The site on this DUF1499 domain-containing protein from Hyphomonadaceae posed a problem of mixed chemistry. Its hydrophobic side chains lay mostly on loops, among polar backbone groups and charged residues, so a binder had to cover greasy surface without leaving those polar groups unpaired. All structures and outcomes described here were computed, and none was measured.

Target sequence: MADYLDFIRLERPSSPNTYLIAPDGLCQSASPDAAPPVFEKSERGLFSTLAELIAQERRWIDVQADPEQYRFKFVAKTPLLGFKDDVDIMILPANPEANDGESGTTLAIYSRSRVGHSDLGANRKRVTALLEKLTTK

Starting minibinder, 91 residues: QVRLTRERRRELEIVRRMVERLLEKTSDPELRRMLRRMYRAVQRLRRTGVYTEERARKLREMVLAVISYIYYHLPELEEELEYYMEQIFSQ

Predicted complex (target, then binder):
């Protein structure tokens, strides 16, 4: 059984080596750095698009995906030095109270480094770049 | 042993340039000692064209030590450090 991140109970370290986007109200113990976009795709459609994008990244390894819970987790690794950042993604309805087709789909992403104090913006840039690719598909 | 592919050689070259630039900018004896040690490790890998996971891990640890040292002791070098680390992460 894959061990996917619990966004609701997530507690972030104080070190400046993490980046979190999440819709309002999801994270009870952490403050997101930014709000995620809302997509007009279904949860299944966004999952499929994201799966394709993740598969194209040769530096993202140990990929786990759950199409029933709309979860991904993977490791971003540099080619030689092997710096590793962990990334967790959860796809969810933008408005869980809305009827089918009345709201879009959104996501939460948490990207964080395994070691060091500062990530020098790497986790933010990874998440931002992924979102840019998603909004153009 | 693992061969240094094009992408691994590019990352190694970024590390080499970082070390040389930081050596030009600092007179701090401890940082210079750390940078010279890292430079020797870089040059060994360049010469042989292969590496082990242990040697890659040791070089990673040297980079982390330099980052930590600059962050706590020489914050005026943070911008220079960030320039090179961004290139490593963005390739």
């Amino acid at each position: 059984m894959a061990d996917y991140l619990d966004f609701i109970r997530l507690e972030r370290p104080s070190s400046p080596n993490t980046y979190l986007i999440a819709p309002d109200g999801l994270c009870q113990s952490a403050s997101p750095d930014a709000a995620p976009p809302v997509f007009e795709k279904s949860e299944r459609g966004l999952f499929s698009t994201l799966a394709e994008l993740i598969a194209q990244e040769r530096r993202w390894i140990d990929v786990q995906a759950d199409p029933e819970q709309y979860r991904f987790k993977f490791v971003a690794k540099t080619p030689l030095l092997g710096f590793k950042d962990d990334v967790d993604i959860m796809i969810l309805p933008a408005n869980p109270e809305a009827n089918d087709g009345e709201s879009g789909t959104t996501l939460a992403i948490y990207s964080r480094s395994r070691v060091g104090h500062s990530d020098l913006g790497a986790n933010r840039k990874r998440v931002t770049a992924l979102l840019e690719k998603l909004t153009t598909k | 042993q693992v061969r240094l592919t094009r992408e691994r050689r590019r990352e190694l070259e970024i590390v080499r340039r970082m070390v040389e630039r930081l050596l030009e900018k600092t007179s701090d004896p401890e940082l210079r000692r750390m940078l010279r040690r890292m430079y020797r490790a870089v040059q060994r890998l360049r010469r042989t064209g292969v590496y082990t996971e242990e040697r890659a891990r040791k070089l990673r640890e040297m980079v982390l030590a330099v980052i930590s040292y600059i962050y706590y002791h020489l914050p005026e070098l943070e911008e220079e450090l960030e320039y090179y680390m961004e290139q490593i992460f963005s390739q």

The binder's first helix lay against target residues Thr78 to Leu81, its third covered target Leu81 and Phe83, and its fourth reached target Leu120, Ala122 and Lys125. Every mutation was made in the binder, and each mutant was compared with the baseline, the best design up to that point.

## Mutant 1

Glutamate 7 went to aspartate, arginine 8 to glutamine and arginine 60 to alanine. The first had paired with target Arg58, while the arginines had hydrogen-bonded to the target backbone at Pro79 and Leu81. Predicted affinity was higher, and this became the baseline. Binder Asp7 and Gln8 preserved their predecessors' contacts, and Ala60 still touched target Leu81 and Phe83, without the hydrogen bond. Shorter side chains may have fitted more easily.

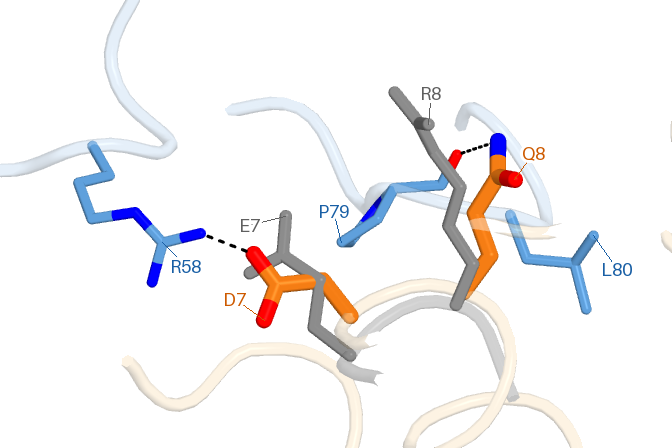
Arginine 8 to glutamine and glutamate 7 to aspartate near target Arg58, Pro79 and Leu80, with old side chains gray, new ones orange and the target blue. Here and below, any dashes link polar atoms that lie close in one sampled model; the text goes by what most predictions agree on, which may be fewer bonds.

## Mutant 2

This mutant combined tyrosine 51 to phenylalanine, beside target Leu80, with leucine 81 to phenylalanine and glutamate 82 to valine, both against target Leu120. The prediction was essentially unchanged, and the baseline stayed. Both phenylalanines retained the old partners, while the valine shifted to target Ala122 and Lys125. Gains and losses elsewhere may have cancelled.

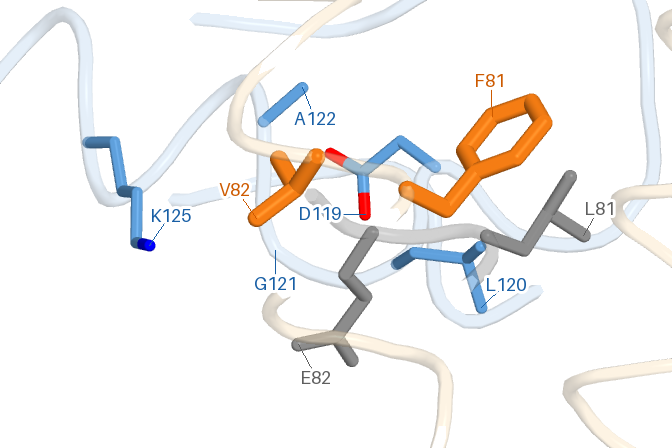
Glutamate 82 to valine and leucine 81 to phenylalanine near target Leu120, Ala122 and Lys125.

## Mutant 3

The mutations were isoleucine 67 to asparagine, glutamate 86 to methionine and phenylalanine 89 to asparagine. On the target, the isoleucine had touched Leu120, the glutamate Lys125, and the ring Thr78, Phe83 and Ala122. The mutant came out behind in the prediction. These positions lost the Lys125 salt bridge and their packing against Leu120, Thr78 and Phe83, any of which could have mattered.

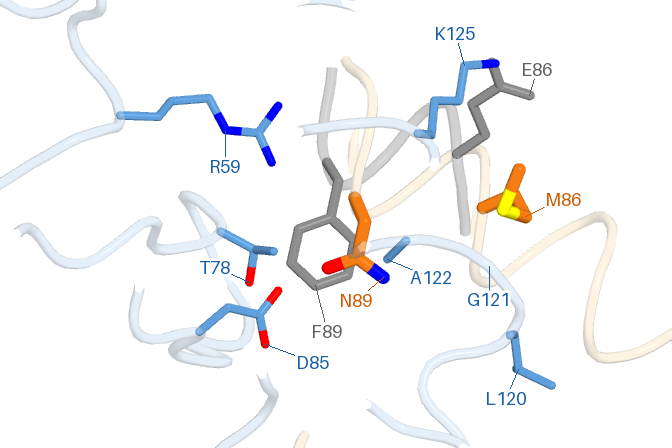
Phenylalanine 89 to asparagine and glutamate 86 to methionine near target Thr78, Ala122 and Lys125.

## Mutant 4

Tyrosine 51 went to isoleucine, alanine 60 to tryptophan and isoleucine 88 to tyrosine. Their target contacts had included Leu80, Phe83 and Thr78, respectively. Predicted affinity was far lower, and the binder could not be placed reliably. Crowding by the new rings was a plausible but unconfirmed cause.

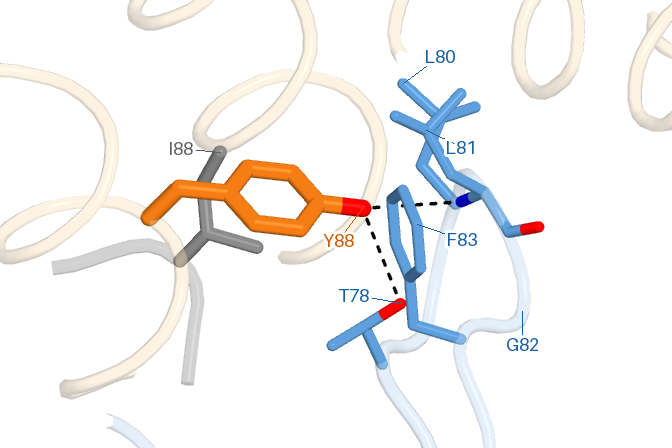
Isoleucine 88 to tyrosine near target Thr78, Leu81 and Phe83.

## Mutant 5

Leucine 4 to isoleucine and leucine 12 to tyrosine accompanied phenylalanine 89 to histidine. Binder Leu4 had grazed target Leu80, Leu12 had rested on it, and Phe89 had met target Thr78, Phe83 and Ala122. The modelled interface deteriorated. The tyrosine still reached Leu80, but the histidine missed Phe83, perhaps leaving that ring less well covered.

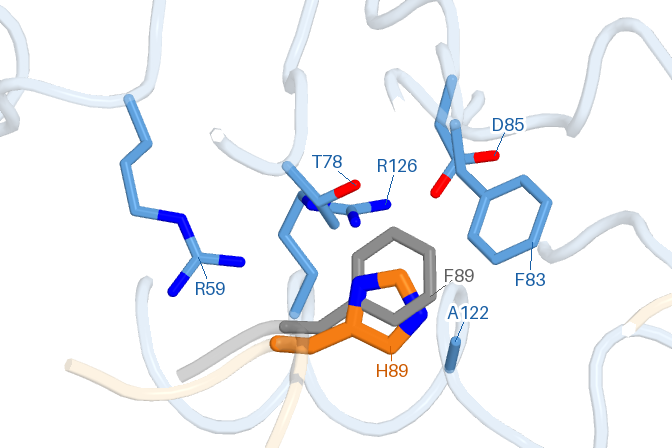
Phenylalanine 89 to histidine near target Thr78, Phe83 and Ala122.

## Mutant 6

In the third helix, alanine 56 went to tyrosine, isoleucine 67 to serine and tyrosine 71 to phenylalanine. The alanine had touched target Leu80, the isoleucine Leu120, and the tyrosine Pro16, His117 and Ser118. The combination was expected to hurt badly. No dependable complex emerged, so added bulk, lost packing and the missing hydroxyl could not be separated as causes.

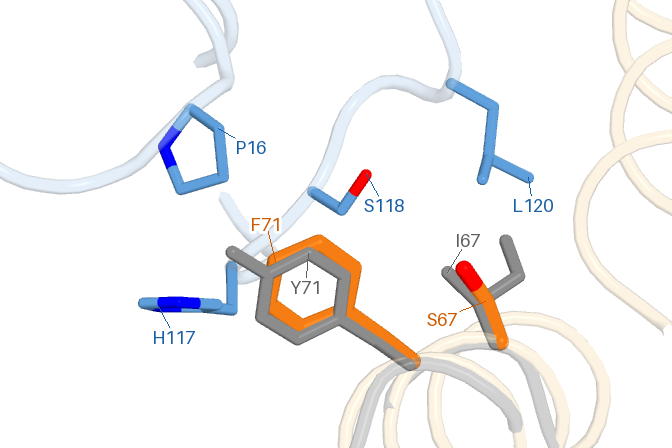
Tyrosine 71 to phenylalanine and isoleucine 67 to serine, overlaid on the baseline pose near target Pro16, His117, Ser118 and Leu120.

## Mutant 7

Glutamate 11 to tyrosine was paired with isoleucine 88 to glutamine. Both old residues had touched target Thr78, and the glutamate had hydrogen-bonded to the backbone of target Leu80 and Leu81. This mutant fell far behind in the prediction, with its placement uncertain. A carboxylate can accept hydrogen bonds from neighbouring backbone amides, an arrangement that tyrosine probably could not copy.

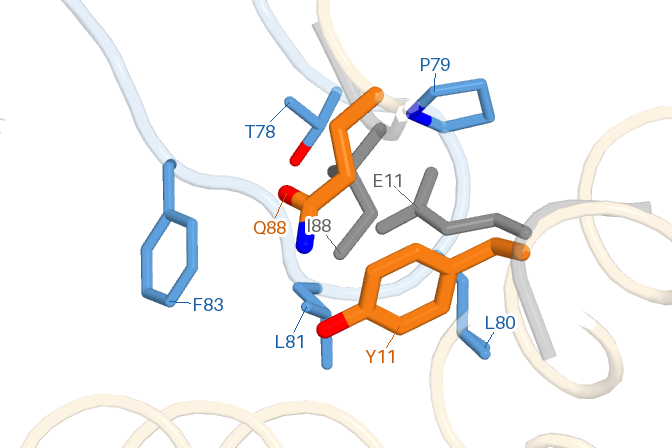
Glutamate 11 to tyrosine and isoleucine 88 to glutamine, overlaid on the baseline pose near target Thr78, Leu80 and Leu81.

## Mutant 8

Leucine 4 went to proline and leucine 12 to valine, both near target Leu80, along with phenylalanine 89 to histidine over target Thr78, Phe83 and Ala122. Predicted affinity was lower. The valine held on to Leu80, the proline made no lasting contact, and the histidine again lacked Phe83. That repeated loss suggested a shared cause with mutant 5, although neither isolated it.

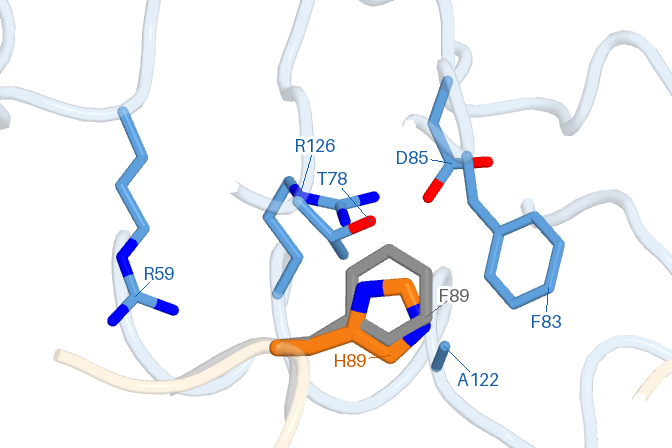
Phenylalanine 89 to histidine among target Thr78, Phe83, Asp85 and Ala122.

## Mutant 9

Aspartate 7 to asparagine altered the partner of target Arg58, and phenylalanine 89 to leucine altered the residue spanning target Thr78, Phe83 and Ala122. The modelled interface deteriorated sharply. The Arg58 salt bridge vanished, and the leucine reached only Ala122. Though conservative on paper, the mutations probably loosened the grip of two helices at once.

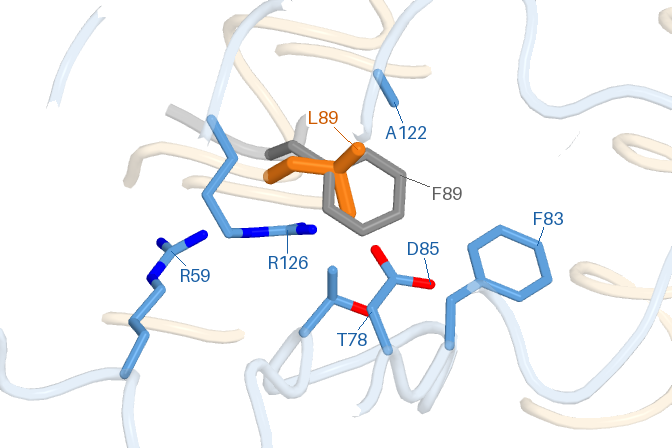
Phenylalanine 89 to leucine near target Thr78, Phe83 and Ala122.

## Mutant 10

Tyrosine 51, against target Leu80, went to leucine, and leucine 64, against target Phe83 and Val115, went to tyrosine. The pair was expected to hurt. Both kept their partners and the new tyrosine added target His117, but binder Tyr71 lost that histidine and binder Ala56 lost Leu80. The larger ring may have displaced a neighbour.

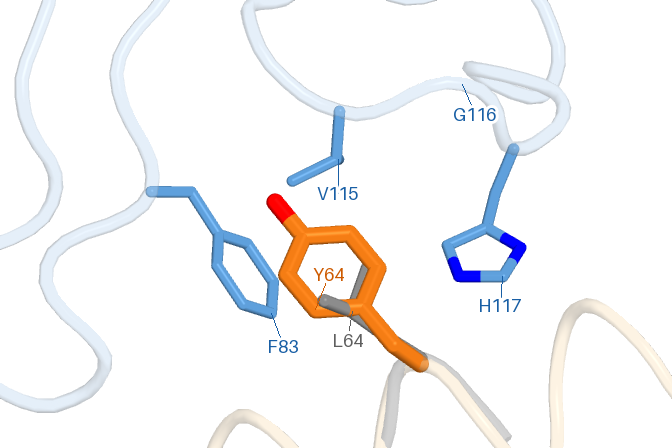
Leucine 64 to tyrosine near target Phe83, Val115 and His117.

## Mutant 11

The mutations were glutamate 11 to threonine, tyrosine 72 to glutamate and leucine 81 to alanine. The old residues had engaged the target's Leu80–Leu81 backbone, His117 and Leu120, respectively. Predicted affinity dropped steeply. The threonine still touched the loop but made no hydrogen bonds to it, and the other two positions disengaged. The damage was probably spread across all three helices at the interface.

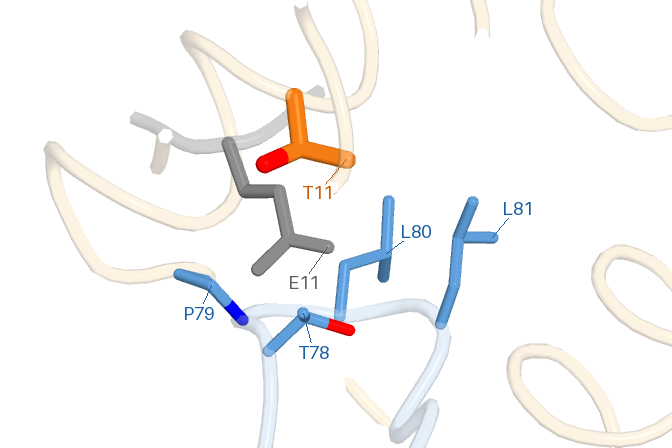
Glutamate 11 to threonine beside target Thr78, Pro79, Leu80 and Leu81.

## Mutant 12

Glutamate 11 to leucine, alanine 56 to methionine and leucine 59 to methionine all changed residues touching target Leu80 or Leu81. The prediction put this mutant far behind and gave no trustworthy binding geometry. A leucine side chain cannot form hydrogen bonds, so the loop's backbone may have lost a needed partner, though the methionines could also have contributed.

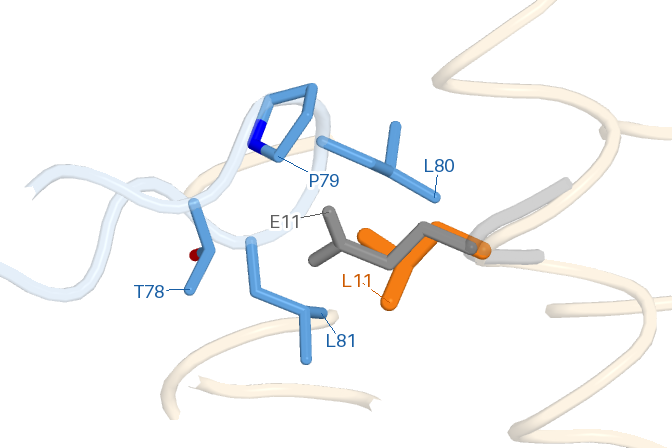
Glutamate 11 to leucine, overlaid on the baseline pose beside target Thr78 to Leu81.

## Mutant 13

Aspartate 7 went to glutamate, leucine 59 to tryptophan and glutamine 87 to glutamate. The aspartate had paired with target Arg58, the leucine had touched target Leu81, and the glutamine had no regular partner. Predicted affinity was much lower, with no reliable placement. Because the starting design had accommodated Glu7, the bulky tryptophan seemed the likelier cause.

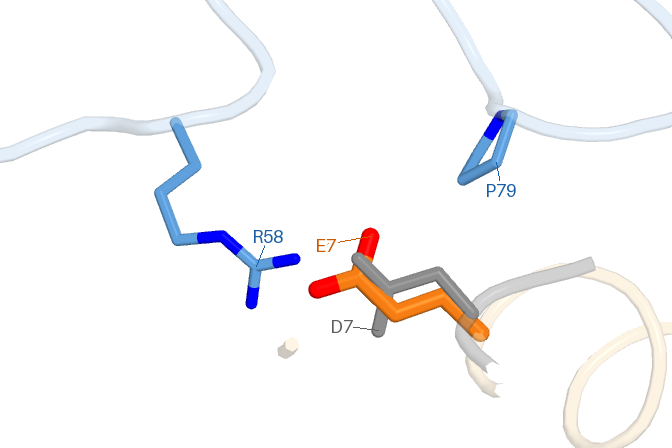
Aspartate 7 to glutamate, overlaid on the baseline pose near target Arg58 and Pro79.

## Mutant 14

Methionine 85 to tyrosine joined phenylalanine 89 to histidine in the fourth helix. Both old residues had touched target Phe83, and the methionine also Leu120. The modelled interface improved, and both mutations entered the baseline. The tyrosine kept those contacts and added target Asp119 and Ala122. Binder Glu82 gained a salt bridge to target Arg124, but that had also appeared in mutants 5 and 8. Since histidine had fared worse there, the tyrosine's broad ring probably supplied the benefit, alone or together with it.

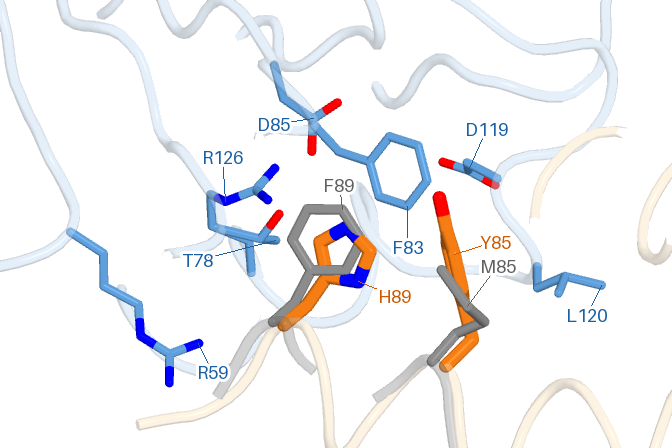
Phenylalanine 89 to histidine and methionine 85 to tyrosine near target Thr78, Phe83, Asp119 and Leu120.

## Mutant 15

Serine 68 went to aspartate, glutamate 82 to glutamine and glutamate 86 to leucine. The serine had no consistent contact, whereas both glutamates had paired with target Lys125, and the first also with Arg124. The mutant came out ahead in the prediction and became the baseline. The glutamine hydrogen-bonded to the backbone of target Leu120, the leucine lay against Ala122 and Lys125, and the aspartate only brushed His117. Exposed salt bridges compete with water, so packing and a backbone bond may have been worth more.

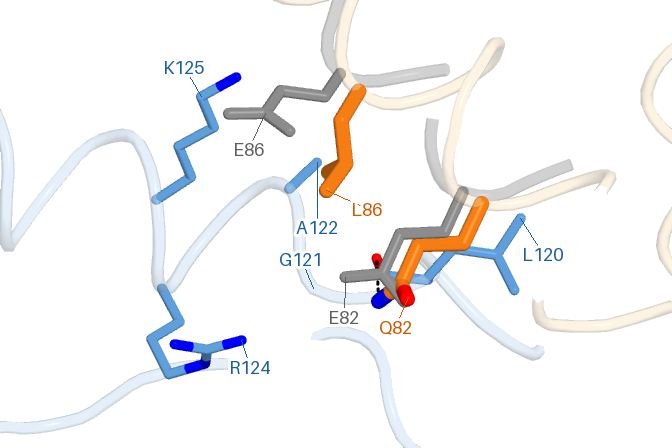
Glutamate 82 to glutamine and glutamate 86 to leucine near target Leu120, Ala122, Arg124 and Lys125.

## Mutant 16

The mutations were aspartate 7 to tyrosine, alanine 56 to glutamine and histidine 89 to aspartate. The first two had contacted target Arg58 and Leu80, respectively, and in this baseline the histidine had reached Thr78, Phe83 and Ala122. Predicted affinity was lower. The Arg58 salt bridge was gone, and binder Asp89 paired with target Arg126 but sat close to target Asp85. Repulsion and lost ring packing probably helped outweigh the new polar bonds.

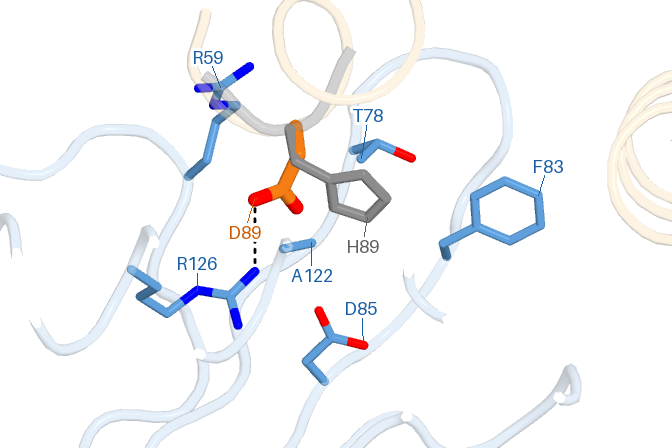
Histidine 89 to aspartate near target Phe83, Asp85 and Arg126.

## Mutant 17

Tyrosine 51, on target Leu80, went to phenylalanine, and arginine 57, without a stable target partner, went to alanine. The prediction stayed about level, so neither was kept. The ring still met Leu80, suggesting that its hydroxyl mattered little.

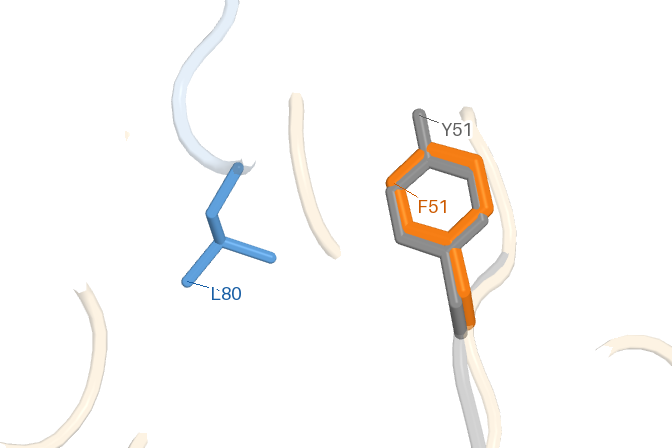
Tyrosine 51 to phenylalanine beside target Leu80.

## Mutant 18

Leucine 81 to isoleucine and glutamine 82 to glutamate changed two binder residues resting on target Leu120. Together they were expected to hurt. The isoleucine only skimmed Leu120, and the glutamate lacked the hydrogen bond to its backbone. Glutamine's amide had probably acted as a donor, which a carboxylate cannot do.

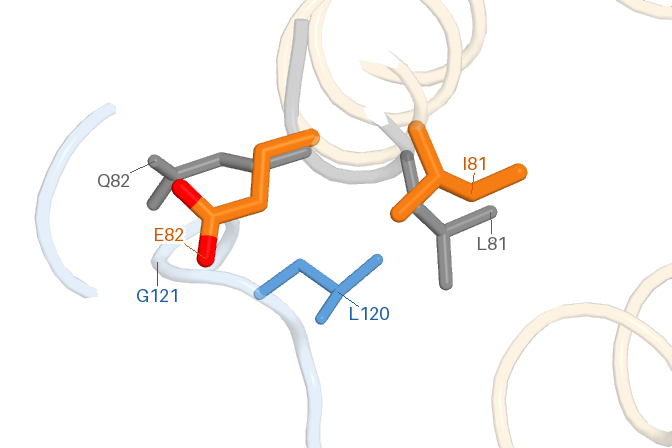
Glutamine 82 to glutamate and leucine 81 to isoleucine near target Leu120 and Gly121.

## Mutant 19

Glutamine 8 went to leucine, glutamate 11 to tyrosine and alanine 60 to glutamate. The first two had hydrogen-bonded to the target backbone from Pro79 to Leu81, and the alanine had touched target Leu81 and Phe83. Predicted affinity was far lower, and no convincing complex formed. Removing the loop's polar partners while placing a charge against hydrophobic surface was a likely explanation.

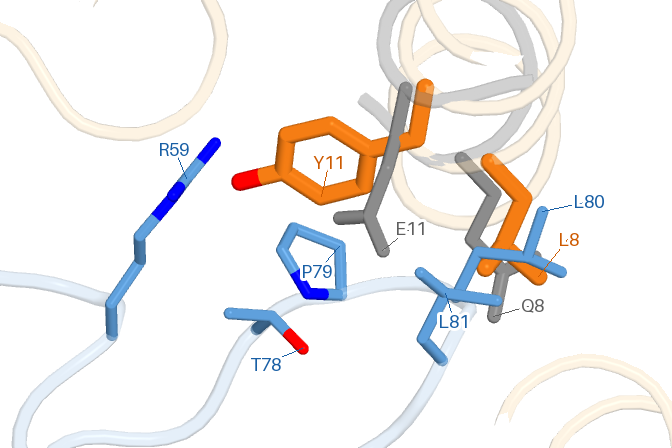
Glutamate 11 to tyrosine and glutamine 8 to leucine, overlaid on the baseline pose near target Pro79, Leu80 and Leu81.

## What the predictions favored

Mutant 15 was the best design, far ahead of the start in the prediction. It carried Asp7, Gln8 and Ala60 from mutant 1, Tyr85 and His89 from mutant 14, and its own Asp68, Gln82 and Leu86.

Final sequence: QVRLTRDQRRELEIVRRMVERLLEKTSDPELRRMLRRMYRAVQRLRRTGVYTEERARKLAEMVLAVIDYIYYHLPELEEELQYYYLQIHSQ

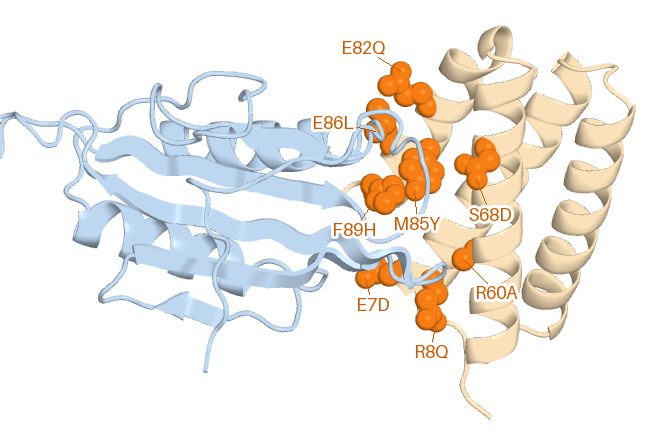
The final complex, with the target pale blue, the binder pale orange and side chains that differ from the start as orange spheres.

Because mutations came in groups, the preferences at single positions remained inferences. In the binder's first helix, the predictions favored an acid at 7 for target Arg58, a hydrogen-bond donor at 8, and glutamate at 11 for the backbone of target Leu80 and Leu81. Every mutant that replaced this glutamate fell far behind. Around target Leu80, Leu81 and Phe83, they favored alanine at binder positions 56 and 60, leucine at 59 and 64, and either tyrosine or phenylalanine at 51.

Near target Leu120, the modelled interface was best with binder Ile67, Leu81, a neutral amide at 82, tyrosine at 85 and leucine at 86. Position 89 suited a ring, with histidine coming out ahead only alongside Tyr85. The predictions argued against extra bulk on the third helix's contact face, an acid beside target Asp85, and trading away hydrogen bonds to the target's loop backbone for more hydrophobic surface.